Interviewer: What is the target, and where does the antibody sit on it?

Designer: It is a HAMP domain-containing protein from Simiduia, possibly just one domain. The antibody Fv is modelled against a helical surface mixing aromatic and acidic side chains. Every structure is computed, and each mutation's effect is deduced from a prediction model's rating of the interface rather than measured.

Interviewer: The target sequence is MTHICISDAIEILEELVACLDDAYWEAGTIEDKDRFYNLIYAINRELSELSKLSVQDHNLAYERISLEFTQAKDRLNALKNSVDTQVLRSRTAQHLADCLVSMQQMLG

The starting antibody is VH: QVQLVESGGGLVKPGGSLRLSCAASGFKLSHFEITWIRQAPGQGLEWVSYIQRDEQDTYYADSVKGRFTISRDNAKNSLFLQMNSLRVEDTAVYYCARWQLVGGINVWGQGTTVTVSS VL: DIQMTQSPSSLSASVGDRVTITCRASQSIRYGMNWYQQKPGKAPKLLIYAYYTLKSGVPSRFSGSGSGTDFTLTISSLQPEDFATYYCQQPFEGGYETFGQGTRLEIK

Here is the predicted structure of the unmutated complex.
Amino acid sequence: MTHICISDAIEILEELVACLDDAYWEAGTIEDKDRFYNLIYAINRELSELSKLSVQDHNLAYERISLEFTQAKDRLNALKNSVDTQVLRSRTAQHLADCLVSMQQMLG
Amino acid sequence: QVQLVESGGGLVKPGGSLRLSCAASGFKLSHFEITWIRQAPGQGLEWVSYIQRDEQDTYYADSVKGRFTISRDNAKNSLFLQMNSLRVEDTAVYYCARWQLVGGINVWGQGTTVTVSS
Amino acid sequence: DIQMTQSPSSLSASVGDRVTITCRASQSIRYGMNWYQQKPGKAPKLLIYAYYTLKSGVPSRFSGSGSGTDFTLTISSLQPEDFATYYCQQPFEGGYETFGQGTRLEIK
Repeated sequence: MTHICISDAIEILEELVACLDDAYWEAGTIEDKDRFYNLIYAINRELSELSKLSVQDHNLAYERISLEFTQAKDRLNALKNSVDTQVLRSRTAQHLADCLVSMQQMLG
Repeated sequence: QVQLVESGGGLVKPGGSLRLSCAASGFKLSHFEITWIRQAPGQGLEWVSYIQRDEQDTYYADSVKGRFTISRDNAKNSLFLQMNSLRVEDTAVYYCARWQLVGGINVWGQGTTVTVSS
Repeated sequence: DIQMTQSPSSLSASVGDRVTITCRASQSIRYGMNWYQQKPGKAPKLLIYAYYTLKSGVPSRFSGSGSGTDFTLTISSLQPEDFATYYCQQPFEGGYETFGQGTRLEIK
């Protein structure tokens, strides 16, 4: 049920980056901007690794590749609990929360 | 294959208008911020305009503010730059480019040439 | 506005040389310095983002370093295909992007 392929993972991670980018621009403190920046960096490392794979392999089951994304998993999960306090617009907060749920389900 | 393709450049007299188009393929335009960058003959790169992925926030260099308007149509996966009241100093190659906060400007179009001359 | 000053404006070097190009920001840089290569008649190409991270596919002879206001692009052993113009770029909060004026690297 929660098994996903590489192409699904790429889409989920790309949407998560877009949501984190919106959150970065809306963050009210340097600390929150730094947090979002560093999370985006970690996800982009994973996307970079996935981009090296053949398109024909995109139907294969997704597994995490990069150390940076693996180390960021707990920070991303913890962010779900504080989204409302770090982001100015409720629309941005809701989109980020939805993206974090999708990522959590992807990672099991 | 991720690609941006600009069109709409040409020769125009001072005071005239042009509309540049940028078609994206291989990625969802709605997931990224997009920027226009120009390069006058023999000169360096100059940022022109930027649009956030939700179209609510647009930004312009002082040199074009009030004359240029950036917009996007996510359904058509396209970006536009409406250029009014053109001046000789707007003569440049105009690049459409995909911008990411952490990833820099990682996709560039081939450029479209705008020449403003009497 | 943040000003980006590159030095040198142009540089002559031989294949095999170590080349250093510097970029100075008028204010401290927080979220990375990016470097681009441009060959005549072509669009620029991203080499390095986030200070020192190589874009996928960029040869390891390229490296970035620096912090605060002073940043460096280094080519450890110059190759024939490296003759080009190089730009630094400060990704600035609020949608402003500031480029250095460029450094033209020529064959000696």

How do we name residues?

Designer: Numbering is sequential along each chain. Binder residues carry HC or LC, for heavy or light chain, and the rest are the target's. The template is the best design so far.

Interviewer: The first step is LC Y49P/T53V/S56R. What do those residues touch?

Designer: LC Tyr49 packs against Tyr41, LC Thr53 hydrogen-bonds to it and contacts Arg45, and LC Ser56 grazes Ser48 and Lys52. The predicted effect is strongly negative, with no reliable placement. Losing both an aromatic contact and a hydrogen bond may matter, and proline could distort the framework.

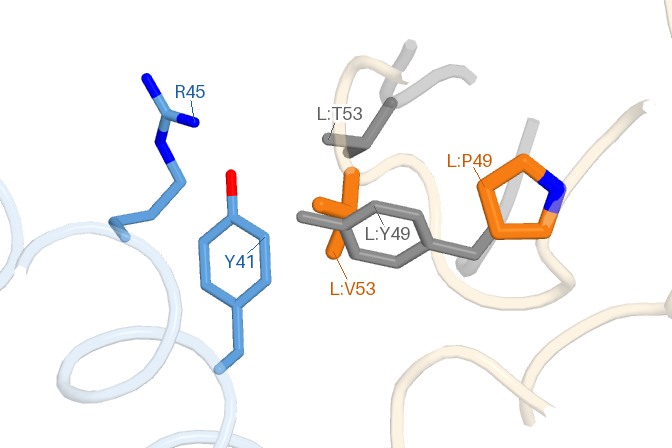
LC T53V and Y49P near target Tyr41 and Arg45, with old side chains gray, new ones orange and target residues blue. Here and below, any dashes link polar atoms that lie close in one sampled model; some don't hold up in repeat predictions, and the text doesn't count them.

Interviewer: What about HC E33R with LC Y31L/Y51I/G95N?

Designer: HC Glu33 sits near the like-charged Asp21 and Asp22. LC Tyr31 contacts Tyr24, Asp34 and Tyr37, LC Gly95 brushes Trp25, and LC Tyr51 has no steady partner. The modelled interface improves, making this the template. HC Arg33 forms a salt bridge with Asp21 and lies against Trp25, while LC Leu31 keeps both tyrosine contacts. Turning repulsion into attraction is a plausible reason, though four mutations share the result.

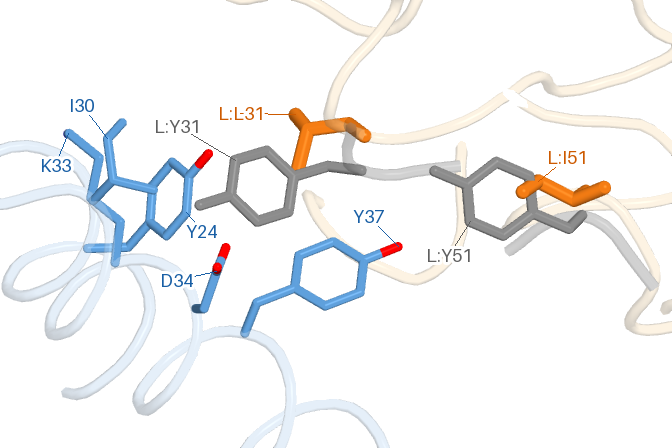
LC Y31L and Y51I with target Tyr24, Asp34 and Tyr37.

Interviewer: And HC R53N/V102Y with LC T53S/F92L?

Designer: HC Arg53 touches Ala18 and pairs with Asp22, while HC Val102 rests against Tyr37, Ile40 and Tyr41. LC Thr53 bonds to Tyr41, and LC Phe92 meets Trp25. This is expected to reduce affinity sharply, and the docking becomes uncertain. Losing a salt bridge or crowding the valine's site could be responsible.

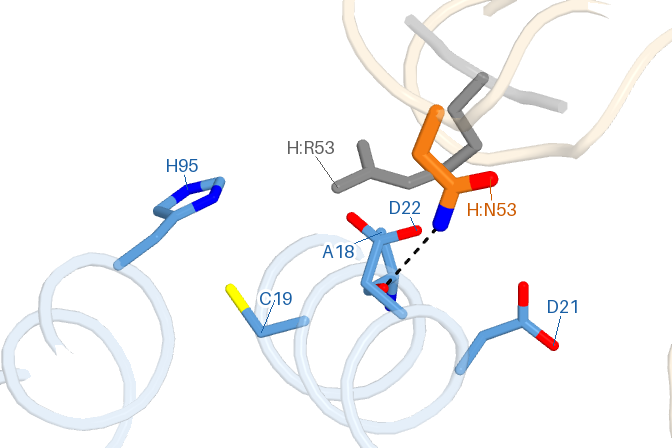
HC R53N near target Ala18, Asp21 and Asp22.

Interviewer: How does HC R33I/D57N/L101Y fare?

Designer: HC Arg33 holds Asp21 and Trp25, HC Leu101 contacts Tyr24 and Tyr37, and HC Asp57 has no regular contact. The variant is far inferior by the score, without a dependable pose. Isoleucine cannot pair with Asp21, and tyrosine may not fit these surroundings.

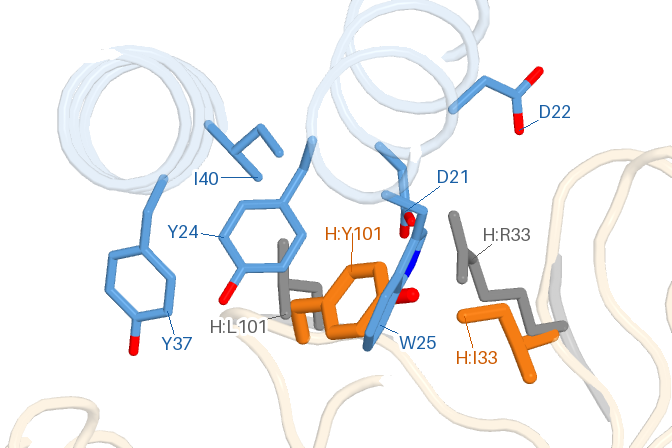
HC L101Y and R33I, laid onto the earlier pose, with target Asp21, Tyr24, Trp25 and Tyr37.

Interviewer: Suppose we take HC R33K/V102G.

Designer: That changes the Asp21 salt bridge partner and the valine against Tyr37, Ile40 and Tyr41. It is predicted to weaken binding greatly, and no convincing arrangement emerges. Lysine keeps the charge but lacks arginine's flat end, and glycine removes nonpolar packing. Either could contribute.

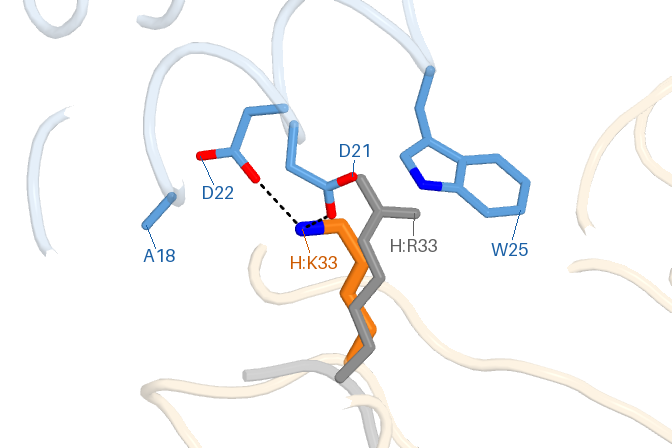
HC R33K near target Asp21, Asp22 and Trp25.

Interviewer: What happens with LC R30S/A50Y/F92I?

Designer: LC Arg30 bonds to Tyr24, touches Ile30 and pairs with Asp34. LC Ala50 skims Tyr37 and Tyr41, and LC Phe92 leans on Trp25. The modelled interface deteriorates. LC Tyr50 reaches Tyr37, but the serine and isoleucine make no lasting contacts. Which mutation costs most is unclear.

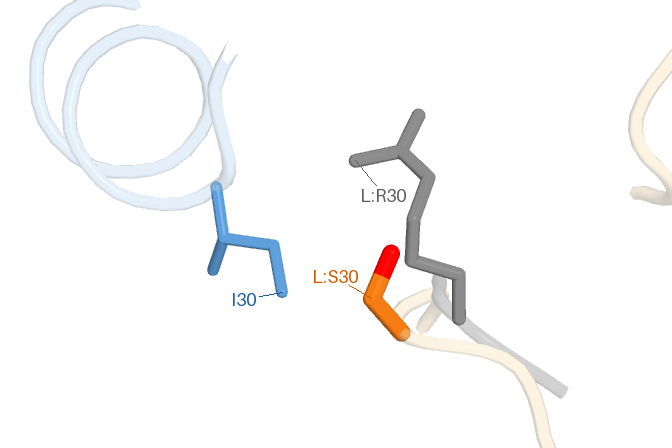
LC R30S near target Ile30, with the old binder laid onto the new pose.

Interviewer: And HC L101N alone?

Designer: The leucine lies against Tyr24 and Tyr37. Replacing it has a large negative predicted effect. The pose shifts, with HC Asn101 contacting Asp21 and Trp25 and HC Val102 leaving Tyr41. A small polar side chain probably suits that aromatic patch poorly.

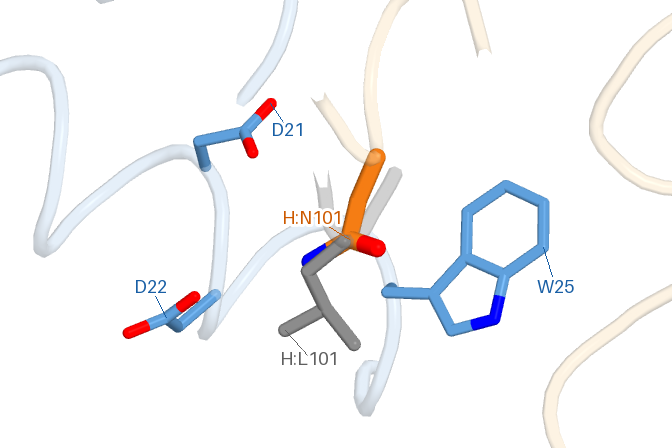
HC L101N with target Asp21, Asp22 and Trp25, the old binder laid onto the new pose.

Interviewer: Next is HC R53W/V102Y with LC L31V/E93M.

Designer: HC Arg53 pairs with Asp22, HC Val102 and LC Leu31 both contact Tyr37, and LC Glu93 grazes Tyr24. Predicted affinity drops steeply, and the model cannot settle the complex. As in step three, HC Arg53 is lost and HC Tyr102 introduced, so both are suspects.

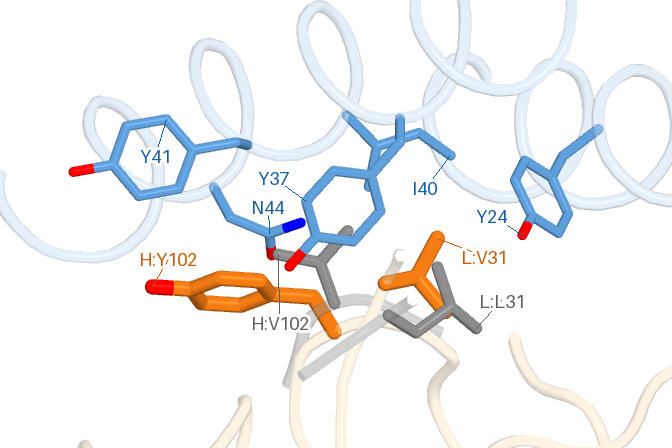
HC V102Y and LC L31V near target Tyr24, Tyr37, Ile40 and Tyr41.

Interviewer: What of HC H31K/L101F?

Designer: HC His31 touches Glu14 and hydrogen-bonds to Glu15, and HC Leu101 meets Tyr24 and Tyr37. By the score, the pair is much inferior. HC Lys31 only brushes the target, while HC Phe101 keeps both tyrosines and adds Trp25. The lost hydrogen bond may matter, but the contacts hardly explain so large a fall.

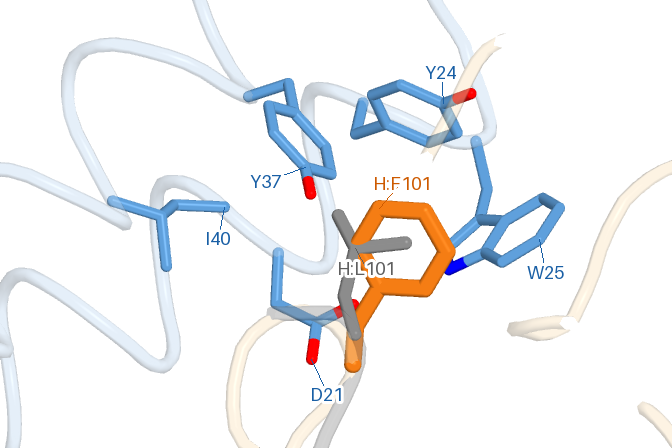
HC L101F with target Tyr24, Trp25 and Tyr37.

Interviewer: What does LC F92I do by itself?

Designer: The phenylalanine rests on Trp25. The predicted effect is neutral, so the template stays. Isoleucine scarcely reaches Trp25, suggesting that this contact is dispensable and that step six's loss involves its other mutations.

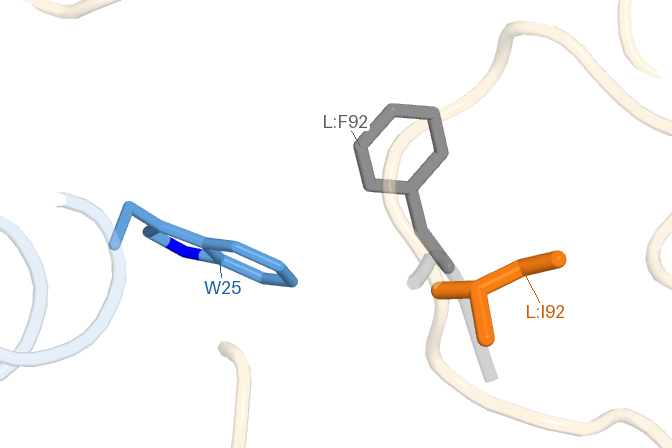
LC F92I beside target Trp25.

Interviewer: And LC R30G?

Designer: The arginine engages Tyr24, Ile30 and Asp34. Removing it is expected to enhance affinity, and this becomes the template. Glycine only skims Ile30 and Asp34, but the pose shifts: LC Leu31 gains a backbone hydrogen bond to Asp34, while HC His31 leaves Glu14 and Glu15. Glycine may let the loop settle in a way that serine, in step six's combination, does not.

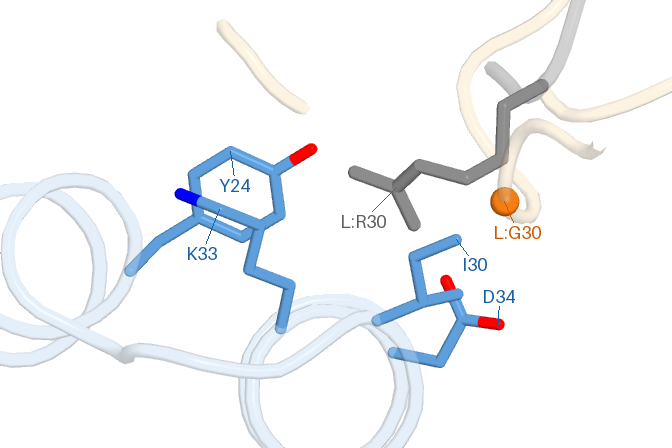
LC R30G near target Tyr24, Ile30 and Asp34.

Interviewer: Now consider HC Y50T/L101Y/V102G.

Designer: HC Tyr50 has no steady contact. HC Leu101 touches Asp21, Tyr24 and Tyr37, and HC Val102 touches Tyr37, Ile40, Tyr41 and Asn44. The result is superior by the score and is carried forward. In another shifted pose, HC Tyr101 lies along Val17, Ala18 and Asp21, and the HC Gly102 backbone bonds to Asp21. Each appeared earlier in an unfavorable combination, so here glycine may give the tyrosine freedom to relocate.

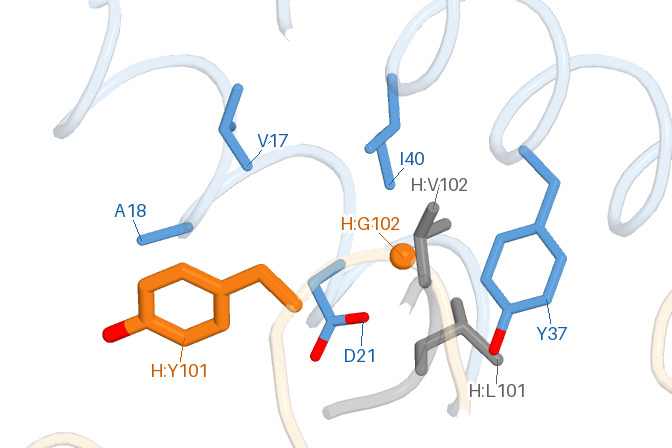
HC L101Y and V102G with target Val17, Ala18 and Asp21, the old binder laid onto the new pose.

Interviewer: What about HC R33K with LC S28M/G32L/P91N?

Designer: HC Arg33 and LC Pro91 now pack against Trp25. LC Ser28 grazes Ile30, and LC Gly32 grazes Tyr24 and Tyr37. The mutations are predicted to weaken binding. HC Lys33 keeps Trp25 and pairs with Asp21 and Asp22, and LC Leu32 reaches Tyr24 and Lys33, but LC Asn91 loses Trp25. That loss may outweigh the gains.

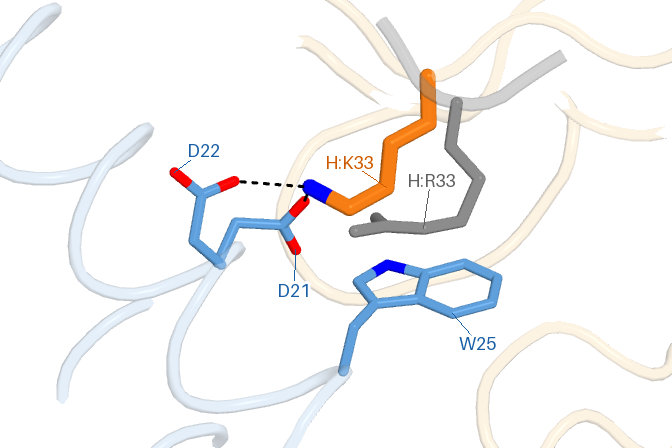
HC R33K with target Asp21, Asp22 and Trp25.

Interviewer: And just LC P91H?

Designer: The proline's partner is Trp25, and the predicted effect is negative. Histidine packs against Tyr24 and hydrogen-bonds to it, but gives up Trp25, again suggesting that this position needs the tryptophan.

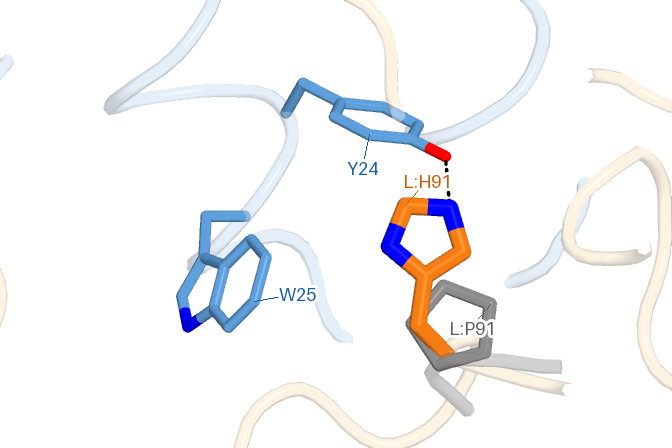
LC P91H with target Tyr24 and Trp25.

Interviewer: How about HC R33F?

Designer: The arginine lies on Trp25, and the modelled interface deteriorates markedly without it. Phenylalanine also contacts Trp25, so packing alone seems insufficient. A positive charge near Asp21 and Asp22 probably helps even without a steady salt bridge.

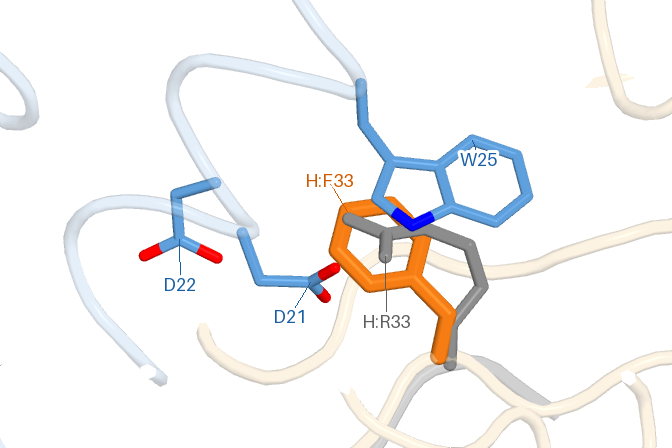
HC R33F near target Asp21, Asp22 and Trp25.

Interviewer: Then HC W99L with LC E93A?

Designer: HC Trp99 packs against Trp25, while LC Glu93 has no stable partner. This is expected to reduce affinity substantially. HC Leu99 loses the contact, and LC Ala93 just brushes Lys33. The missing aromatic packing is the likelier cause, though it is not isolated.

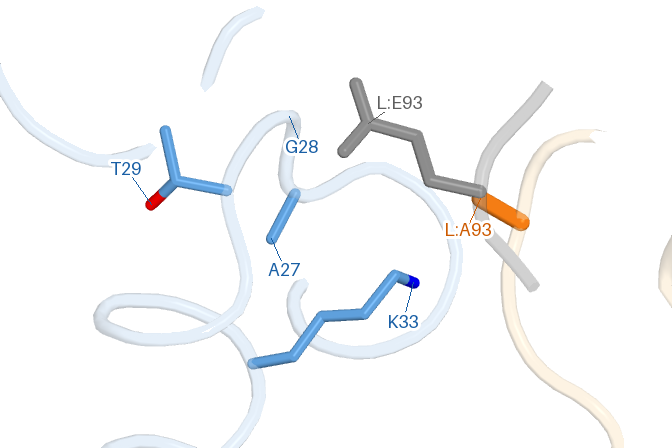
LC E93A near target Ala27, Gly28, Thr29 and Lys33.

Interviewer: What does LC P91H/F92D give?

Designer: LC Pro91 contacts Trp25, and LC Phe92 now touches Ile30. The pair is predicted to strengthen binding and becomes the template. LC His91 packs against Tyr24, Trp25 and Tyr37, and both new residues hydrogen-bond to Tyr24. LC Asn95 gains bonds to Lys33 and the Trp25 backbone. Since histidine alone is unfavorable, aspartate probably helps the loop seat differently, despite lying near the like-charged Asp34.

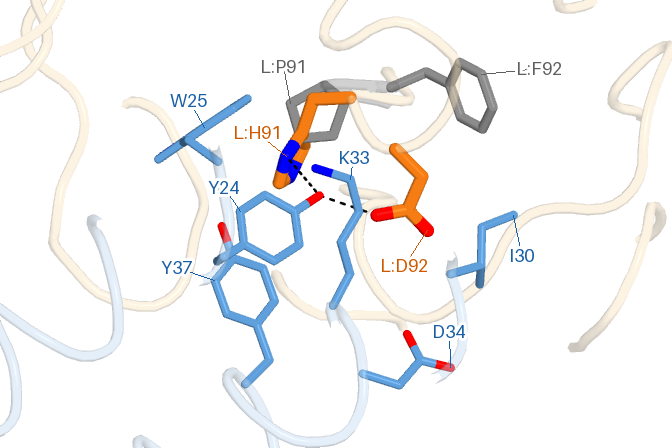
LC P91H and F92D with target Tyr24, Trp25, Asp34 and Tyr37.

Interviewer: And HC G103F with LC H91D?

Designer: HC Gly103 skims Asp21 and Tyr37, while LC His91 sits among Tyr24, Trp25 and Tyr37. The variant is far inferior by the score, with no trustworthy pose. Phenylalanine may crowd the interface, and aspartate removes a ring and adds charge to an acidic surface.

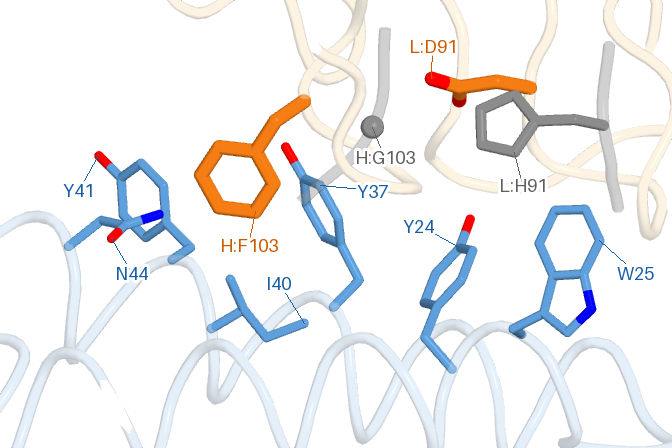
HC G103F and LC H91D near target Tyr24, Trp25 and Tyr37.

Interviewer: Which design is best overall?

Designer: The template from step seventeen, with a confident predicted interface and a far better rating than the start. It carries HC E33R/Y50T/L101Y/V102G and LC R30G/Y31L/Y51I/P91H/F92D/G95N.

Its sequence is VH: QVQLVESGGGLVKPGGSLRLSCAASGFKLSHFRITWIRQAPGQGLEWVSTIQRDEQDTYYADSVKGRFTISRDNAKNSLFLQMNSLRVEDTAVYYCARWQYGGGINVWGQGTTVTVSS VL: DIQMTQSPSSLSASVGDRVTITCRASQSIGLGMNWYQQKPGKAPKLLIYAIYTLKSGVPSRFSGSGSGTDFTLTISSLQPEDFATYYCQQHDEGNYETFGQGTRLEIK

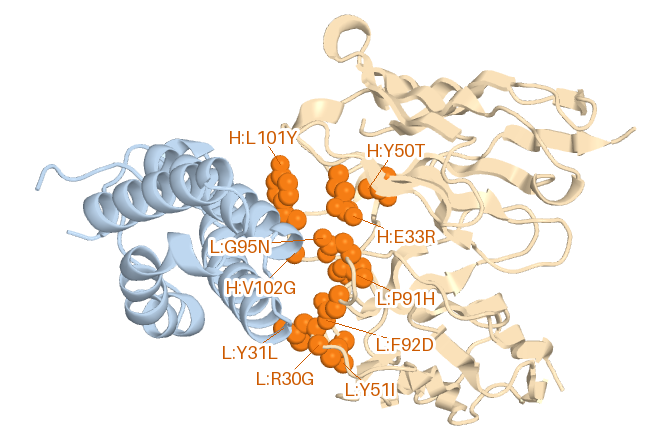
The final complex, with the target pale blue, the binder pale orange and side chains that differ from the start as orange spheres.

Interviewer: So what does this target want from a binder?

Designer: The predictions favor surrounding Trp25 with flat side chains: HC Arg33, HC Trp99 and LC His91. They favor positive charge at HC 33 and 53, near Asp21 and Asp22, while HC Glu55 and HC Asp57 pair with Arg91 and Arg89 in the final model.

Around Tyr24, they favor the hydrogen-bonding pair LC His91 and LC Asp92, with LC Asn95 reaching Lys33 and LC Leu31 against Asp34 and Tyr37. Glycine suits LC 30, and HC Tyr101 with HC Gly102 suits the stretch from Val17 to Asp21.

They argue against removing the charge at HC 33 or giving up the Trp25 packing at HC 99 and LC 91. Bulky rings at HC 102 or 103 appear only in unfavorable combinations. Neighboring mutations are best judged together, since extra contacts alone do not ensure better predicted binding.